Student: The target is a Nudix hydrolase domain-containing protein from Archaea.

Target sequence: MHRVVSKVMIVNSDNHVLMAKVSRGFFTGYWTLPGGFVDYGEHPREAAVREAMEELGVDIAIDDPKGETGDAFGENDGAIIREEVFNDDGINWVSFTYRCKGEFRDDELIPKNDEIEEARWFTKSEALKVAVSIFDIEAIQKSL

Starting binder: MSLADYSREELKELLKYLGENKTASEVKEYLEDFDDEEDERNYFLMFVLEYRRSGGKYNPFDR

Backbone model:
């Protein structure tokens, strides 16, 4: 079994990260980085962009992940900040986390589906207090 | 029965039980009996795998 998940850490000029509060399922009421499963025929970067629009109502741009994201010479607003593969008993789980810049007012944060109740900007400290997935925690610790 | 019907404490204990007592394939099979959507069951499986990989240190329902 293979599952591919794509997530994105959207960061504004104040170095705050955009997080989404889950509104359904067993994880209702928890805060996560926006993201979801990669669809058939979809690039993980494309999935992150689609999920951001569906979950937060925001139109983001993620740079090319081929090593040219951000810049080639040390400054990096680059797309990929984490790649992870689980293999456990023949179950493969692949996860990508992207970073991008975004400036959105609170009244522009409008979830377009029933999976997310609300979106909010968090400082690094606040985000670490509410994040529950080890992958979200690691992305925030290392790249925010 | 749905995983969404479980309390936070019940989910914490279920995740710990599955992570400590079953192989990943057995966990996947166990979760197939729940009424949840496939994506929801797959997310719960992922959290079980995170628990296992961390040696029992990361349970999302502890936070």
């Amino acid at each position: 079994m293979h599952r591919v998940v794509s997530k994105v850490m959207i960061v504004n000029s104040d170095n705050h990260v955009l997080m989404a509060k889950v509104s359904r399922g067993f994880f209702t009421g928890y805060w996560t980085l926006p993201g979801g499963f990669v669809d058939y025929g979809e690039h993980p970067r494309e999935a992150a962009v689609r999920e951001a629009m569906e979950e937060l109502g925001v139109d983001i741009a993620i740079d090319d992940p081929k090593g040219e994201t951000g810049d080639a010479f040390g400054e990096n607003d680059g797309a990929i900040i984490r790649e992870e593969v689980f293999n456990d008993d023949g179950i493969n789980w692949v996860s990508f986390t992207y970073r991008c810049k975004g400036e959105f007012r609170d009244d522009e944060l409008i979830p377009k589906n029933d999976e997310i109740e609300e979106a909010r900007w968090f400082t690094k400290s606040e985000a670490l207090k509410v994040a529950v997935s080890i992958f979200d925690i690691e992305a925030i610790q290392k790249s925010l | 029965m749905s995983l969404a019907d479980y309390s936070r404490e019940e989910l914490k204990e279920l995740l710990k039980y599955l992570g400590e007592n079953k192989t990943a394939s057995e966990v996947k099979e166990y979760l197939e009996d729940f009424d949840d959507e496939e994506d929801e069951r797959n997310y719960f499986l992922m959290f079980v795998l995170e628990y296992r990989r961390s040696g029992g240190k990361y349970n999302p329902f502890d936070r």

All structures and effects on binding here come from a prediction model, with nothing measured in a laboratory.

The first design makes two replacements in the binder, R53Y and Y58H. R53, in helix 3, forms a salt bridge with the target's E84 and lies against its F86, while Y58, in the final loop, touches its I134. What happens?

Tutor: The score is essentially unchanged, so the starting design stays. Y53 trades the salt bridge for packing against the target's F86 and I134. H58 keeps I134 and hydrogen-bonds to the backbone of target V132. Gains and losses may cancel.

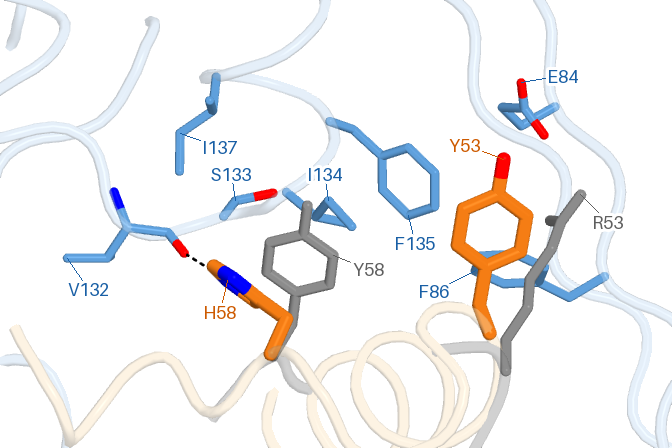
R53Y and Y58H near target E84, F86, V132 and I134, with old side chains gray, new ones orange and target residues blue. Dashes in these pictures mark polar contacts in a single prediction; the text follows the consensus of the predictions, so the two can differ.

Student: What about Y58H alone, changing only that ring beside target I134?

Tutor: It is an equally good predicted binder and is not kept. The hydrogen bond to target V132 appears again, but an extra bond need not help, since polar groups give up water to form it.

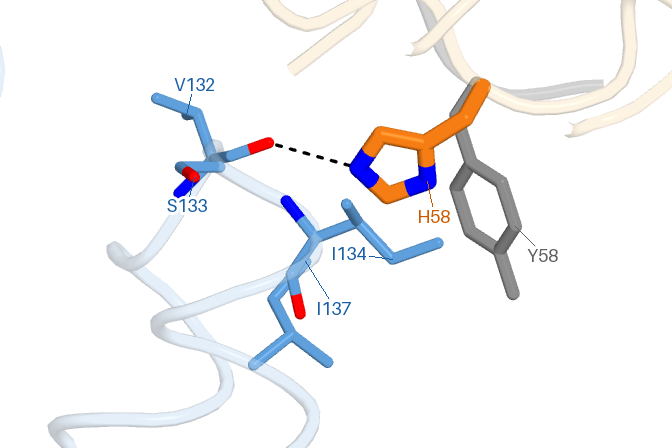
Y58H with target V132, S133 and I134.

Student: Next come S25N, E38Q and F61E. Binder S25 hydrogen-bonds to target D89, E38 pairs with target R3, and F61 rests on the target's F26, F27 and Y30.

Tutor: This is a far poorer predicted binder, and the model cannot place it reliably on the target. Putting a charge against three aromatic rings is a plausible cause, but either polar replacement could contribute.

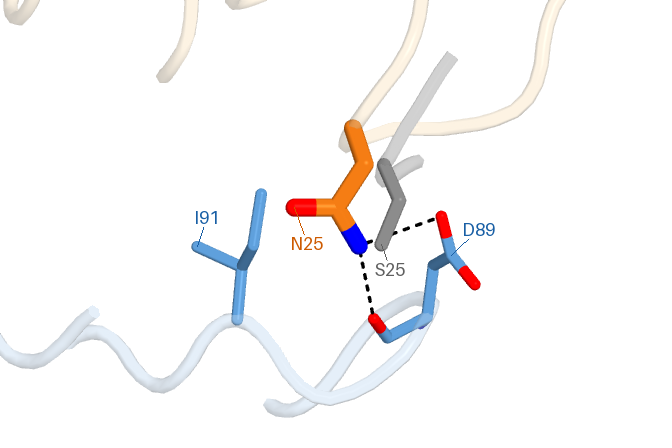
S25N with target D89 and I91.

Student: Suppose Y58H comes with P60A. Binder Y58 touches target I134, and P60, in the same loop, touches F27 and V132.

Tutor: The score comes out about level, so neither is kept. H58 bonds as before, while A60 only grazes target Y30 and V132. The proline's packing seems dispensable in this setting.

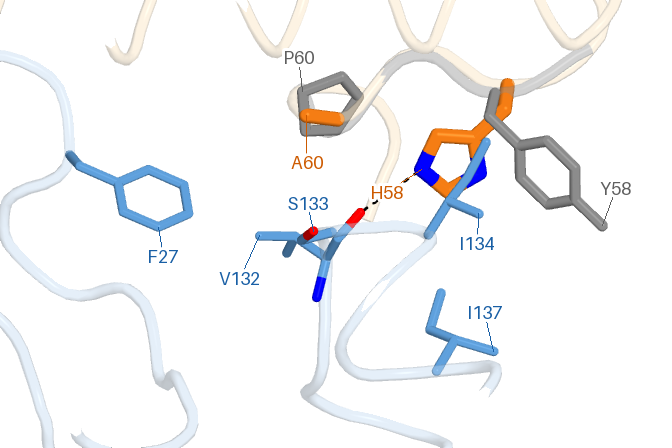
Y58H and P60A with target F27, V132 and I134.

Student: And E38D, F44G and F61W? In helix 3, E38 pairs with target R3 and F44 touches F26. F61 meets the target's F26, F27 and Y30.

Tutor: They are predicted to destabilize the complex greatly. W61 keeps all three partners and hydrogen-bonds to Y30, but the shorter D38 holds no lasting contact and G44 hardly reaches the target. Binder Y43 and F47 also lose F26. Glycine may both hollow out this patch and loosen the helix, though no replacement is isolated.

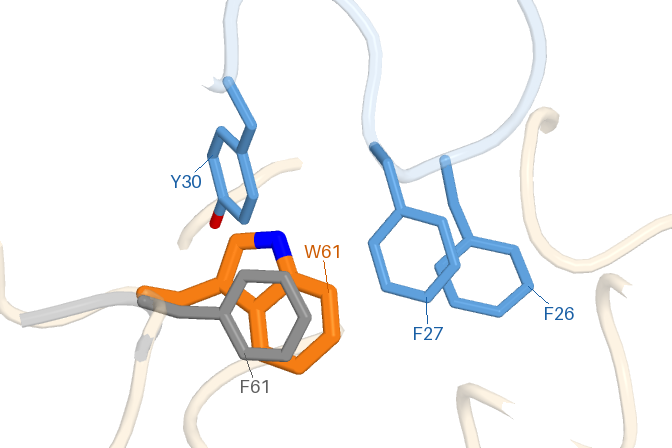
F61W with target F26, F27 and Y30.

Student: How do K28I, N42V and P60F fare? K28, in helix 2, touches target M1 and I91. N42, in helix 3, touches R3 and W93, and P60 touches F27 and V132.

Tutor: The design is inferior by the score. I28 keeps its partners, V42 adds target M1 and F37, and F60 adds Y30 and S133. However, binder E50 loses its hydrogen bond to S133, and Y43 loses F26. The added hydrophobic surface may displace better contacts.

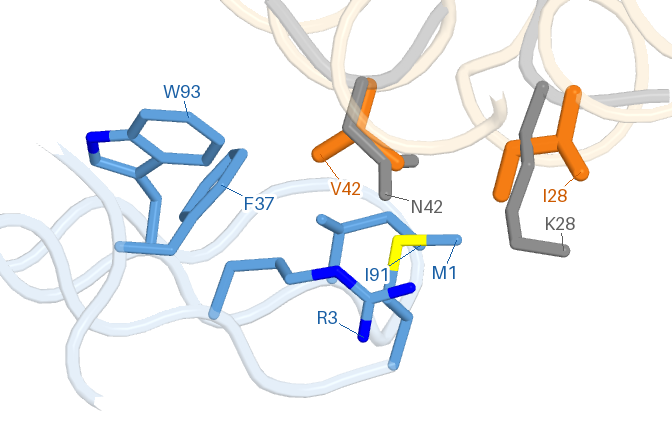
N42V and K28I with target M1, R3, I91 and W93.

Student: Now Y43L. This helix 3 tyrosine lies against the target's F26 and F37.

Tutor: The predicted binding is about the same, and the starting design remains. L43 keeps F26 and loses F37, suggesting that an aromatic ring is not essential here.

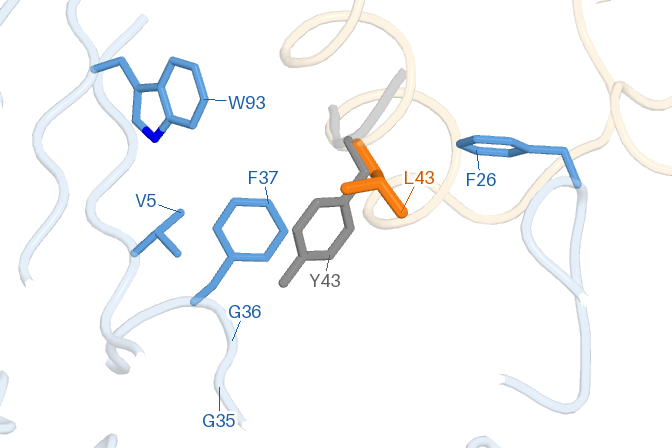
Y43L with target F26, F37 and W93.

Student: What of M46Q with Y58H? M46, in helix 3, packs against target W93, and Y58 against I134.

Tutor: This is a better predicted binder and becomes the best design so far. Q46 hydrogen-bonds to target W93 and packs against both W93 and F135, while H58 again bonds to V132. Since Y58H alone is neutral, glutamine probably makes the difference, possibly with histidine's help. It offers methionine's reach with a polar tip.

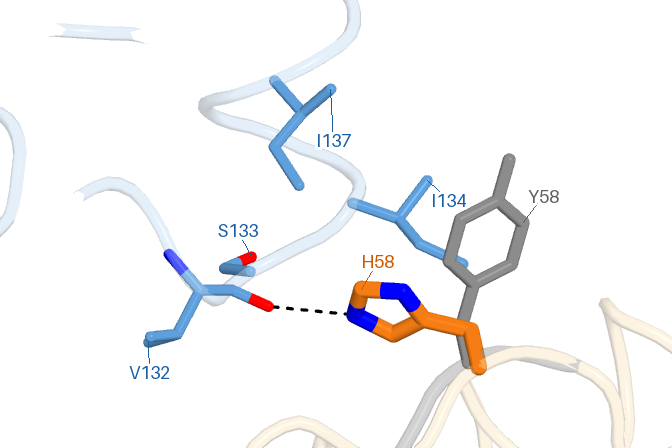
Y58H with target V132, S133 and I134.

Student: On that design, consider R53Y and P60A. R53 now forms salt bridges with target E84 and E138, and P60 touches V132.

Tutor: The pair is predicted to destabilize the complex. Y53 hydrogen-bonds to E138 and packs against F86, I134 and F135, but both salt bridges go. A60 makes only faint contact, and binder Q46 loses its bond to W93. Each replacement was tolerated earlier alongside Y58H, so the cost may come from combining them or from disturbing Q46.

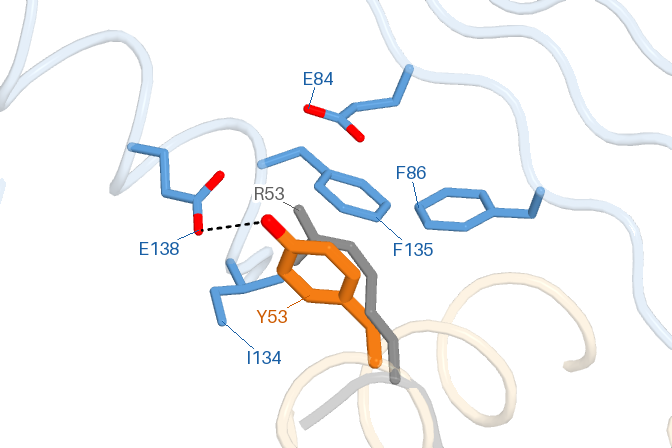
R53Y with target E84, F86 and E138.

Student: What about L3V and Y43L? L3, in the binder's opening loop, touches target F26, and Y43 here touches F26, F27 and F37.

Tutor: That gives a poorer predicted binder. V3 touches G25 and F26, L43 retains only F27, and binder F47 loses F26. Y43L was neutral before, which casts suspicion on L3V, although the background has changed.

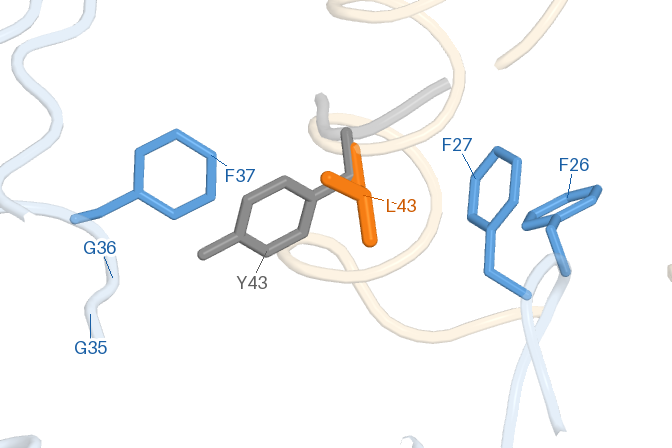
Y43L with target F26, F27 and F37.

Student: Next is Q46W, where the glutamine hydrogen-bonds to target W93 and touches F135.

Tutor: By the score, it is inferior to the best design so far. W46 packs against target F86, W93, S95 and F135, but the hydrogen bond disappears, as does binder R53's salt bridge with E138. A well-placed polar group seems worth more here than bulk.

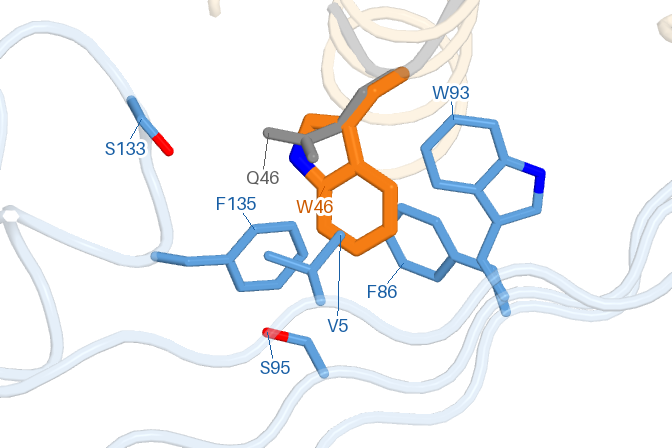
Q46W with target F86, W93, S95 and F135.

Student: And F44L with Q46N? F44 rests on target F26, while Q46 meets W93 and F135.

Tutor: The design is far inferior by the score, with no dependable bound arrangement. Asparagine may be too short to reach W93, and leucine may support F26 less well. Their effects cannot be separated.

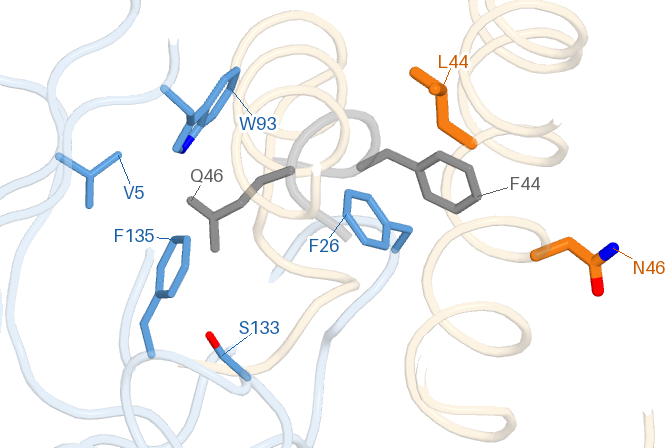
Q46N and F44L, overlaid on the earlier design's pose, with target F26, W93 and F135.

Student: Now take N42D, R52K and S54T, all in helix 3. N42 touches target R3 and F37, R52 pairs with D88, and S54 just brushes I134.

Tutor: Together they are predicted to stabilize the complex, making this the best design so far. D42 forms a salt bridge with target R3 and touches F37 and W93, and binder D39 now pairs with R3 too. K52 and T54 keep their predecessors' contacts. Negative charge beside the arginine is an appealing explanation, but N42D is not tested alone.

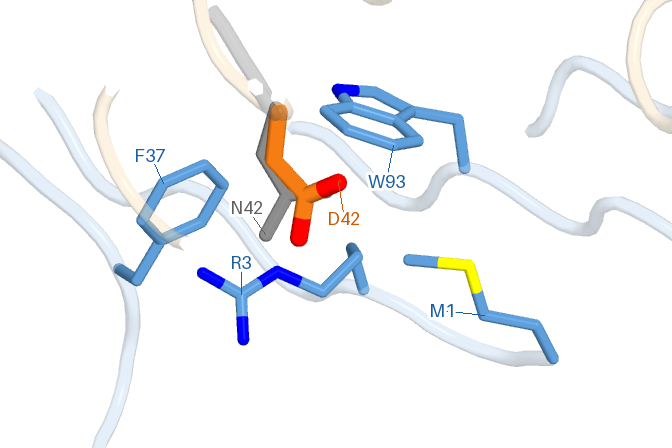
N42D with target R3, F37 and W93.

Student: What does A4G do? This alanine in the opening loop touches target G25.

Tutor: It makes no real difference to the score and is not kept. G4 only skims G25 and F26, so the methyl group probably contributes little.

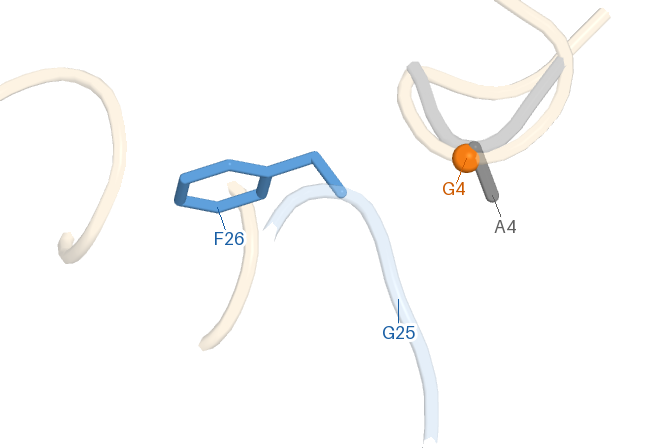
A4G with target G25 and F26.

Student: How about Y43I, with the tyrosine against target F26 and F37?

Tutor: It is superior by the score and becomes the best design so far. I43 touches F26, F27 and F37, and binder R8 regains a hydrogen bond to target Y30, although binder E40 loses F26 and F47 loses F27. Leucine failed to reach F37 in both earlier designs, so isoleucine's branching may fit these rings better.

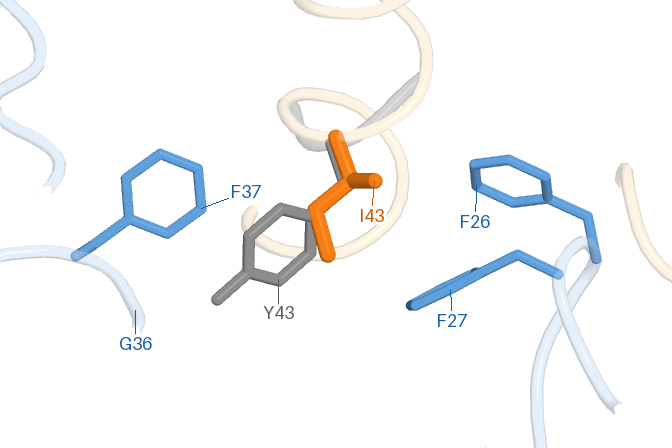
Y43I with target F26, F27 and F37.

Student: Then L3V by itself, where the leucine touches target F26?

Tutor: The result is a poorer predicted binder. V3 touches G25 and F26, but binder A4 loses G25 and I43 loses F26. The shorter side chain seems to rearrange the packing around F26, consistent with the earlier design containing L3V.

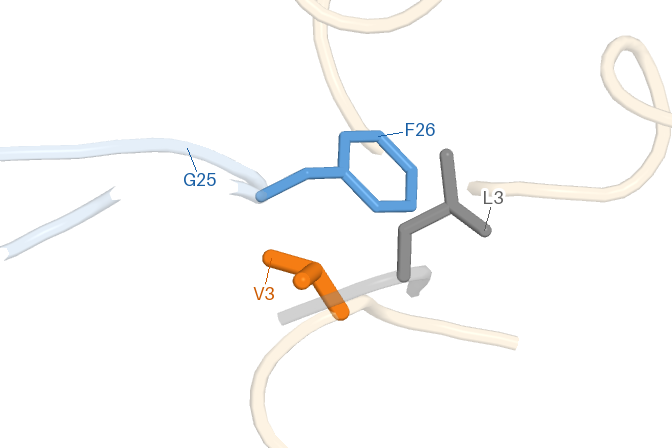
L3V with target G25 and F26.

Student: What about R8G, R53D and R63L? R8, in helix 1, hydrogen-bonds to target Y30. R53 pairs with E84 and E138, and the terminal R63 bonds to the backbone of L128 and A131.

Tutor: They are predicted to destabilize the complex severely. G8 and L63 make no stable target contact, and D53 keeps only F86. Placing an acid near two glutamates probably adds repulsion, though all three replacements may share the blame.

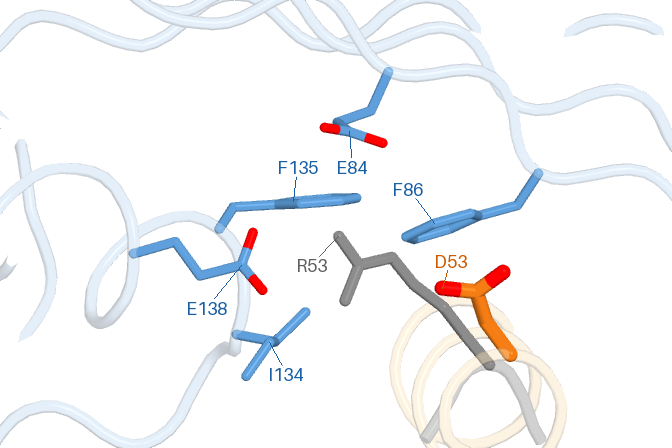
R53D with target E84, F86 and E138.

Student: And D42Y? The aspartate pairs with target R3 and touches F37.

Tutor: This is a much poorer predicted binder, for which the model settles on no trustworthy complex. Tyrosine removes the charge, but neutral asparagine was tolerated here, so crowding is probably part of the cause.

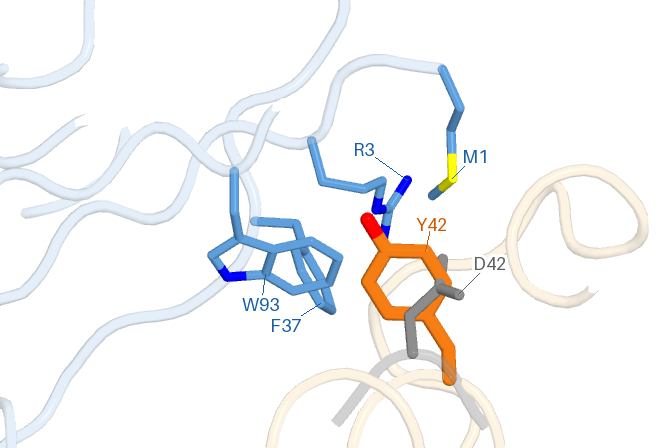
D42Y, overlaid on the earlier design's pose, with target R3, F37 and W93.

Student: Which design is best overall?

Tutor: The one carrying N42D, Y43I, M46Q, R52K, S54T and Y58H. It is far superior to the start by the score, and its interface is predicted with confidence.

Final binder: MSLADYSREELKELLKYLGENKTASEVKEYLEDFDDEEDERDIFLQFVLEYKRTGGKHNPFDR

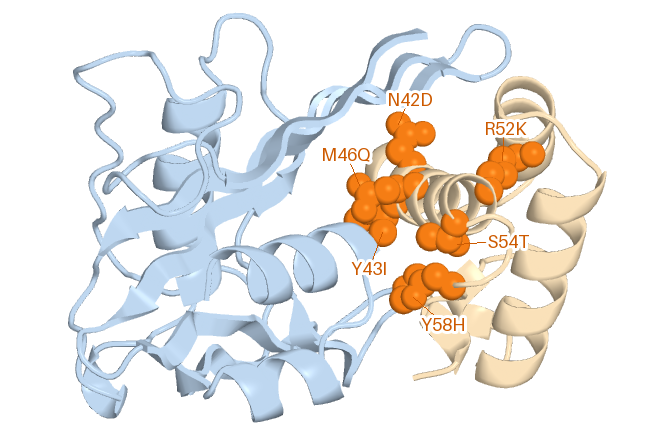
The whole final complex, with the target pale blue, the binder pale orange and side chains that differ from the start as orange spheres.

Student: So what does this target want from a binder?

Tutor: The predictions favor hydrophobic cover for the target's F26, F27, Y30 and F37, supplied by binder L3, L11, I43, F44, F47 and F61. Shape matters, with leucine preferred to valine at 3 and isoleucine preferred to tyrosine at 43.

Around that patch, they favor matched polar groups: a small acid at binder position 42 for target R3, glutamine at 46 for W93, and positive side chains at 52 for D88 and at 53 for E84 and E138. The final design also keeps hydrogen bonds from binder R8 to target Y30, T23 and S25 to D89, E50 to S133, and R63 to the backbone of L128 and A131, though their individual worth is untested. Positions 4 and 58 look more tolerant.

The predictions argue against large rings at 42 or 46. With less certainty, because these replacements came in groups, they also disfavor shrinking F44 or Q46, putting a charge at 61, and stripping away the arginines at 8, 53 and 63.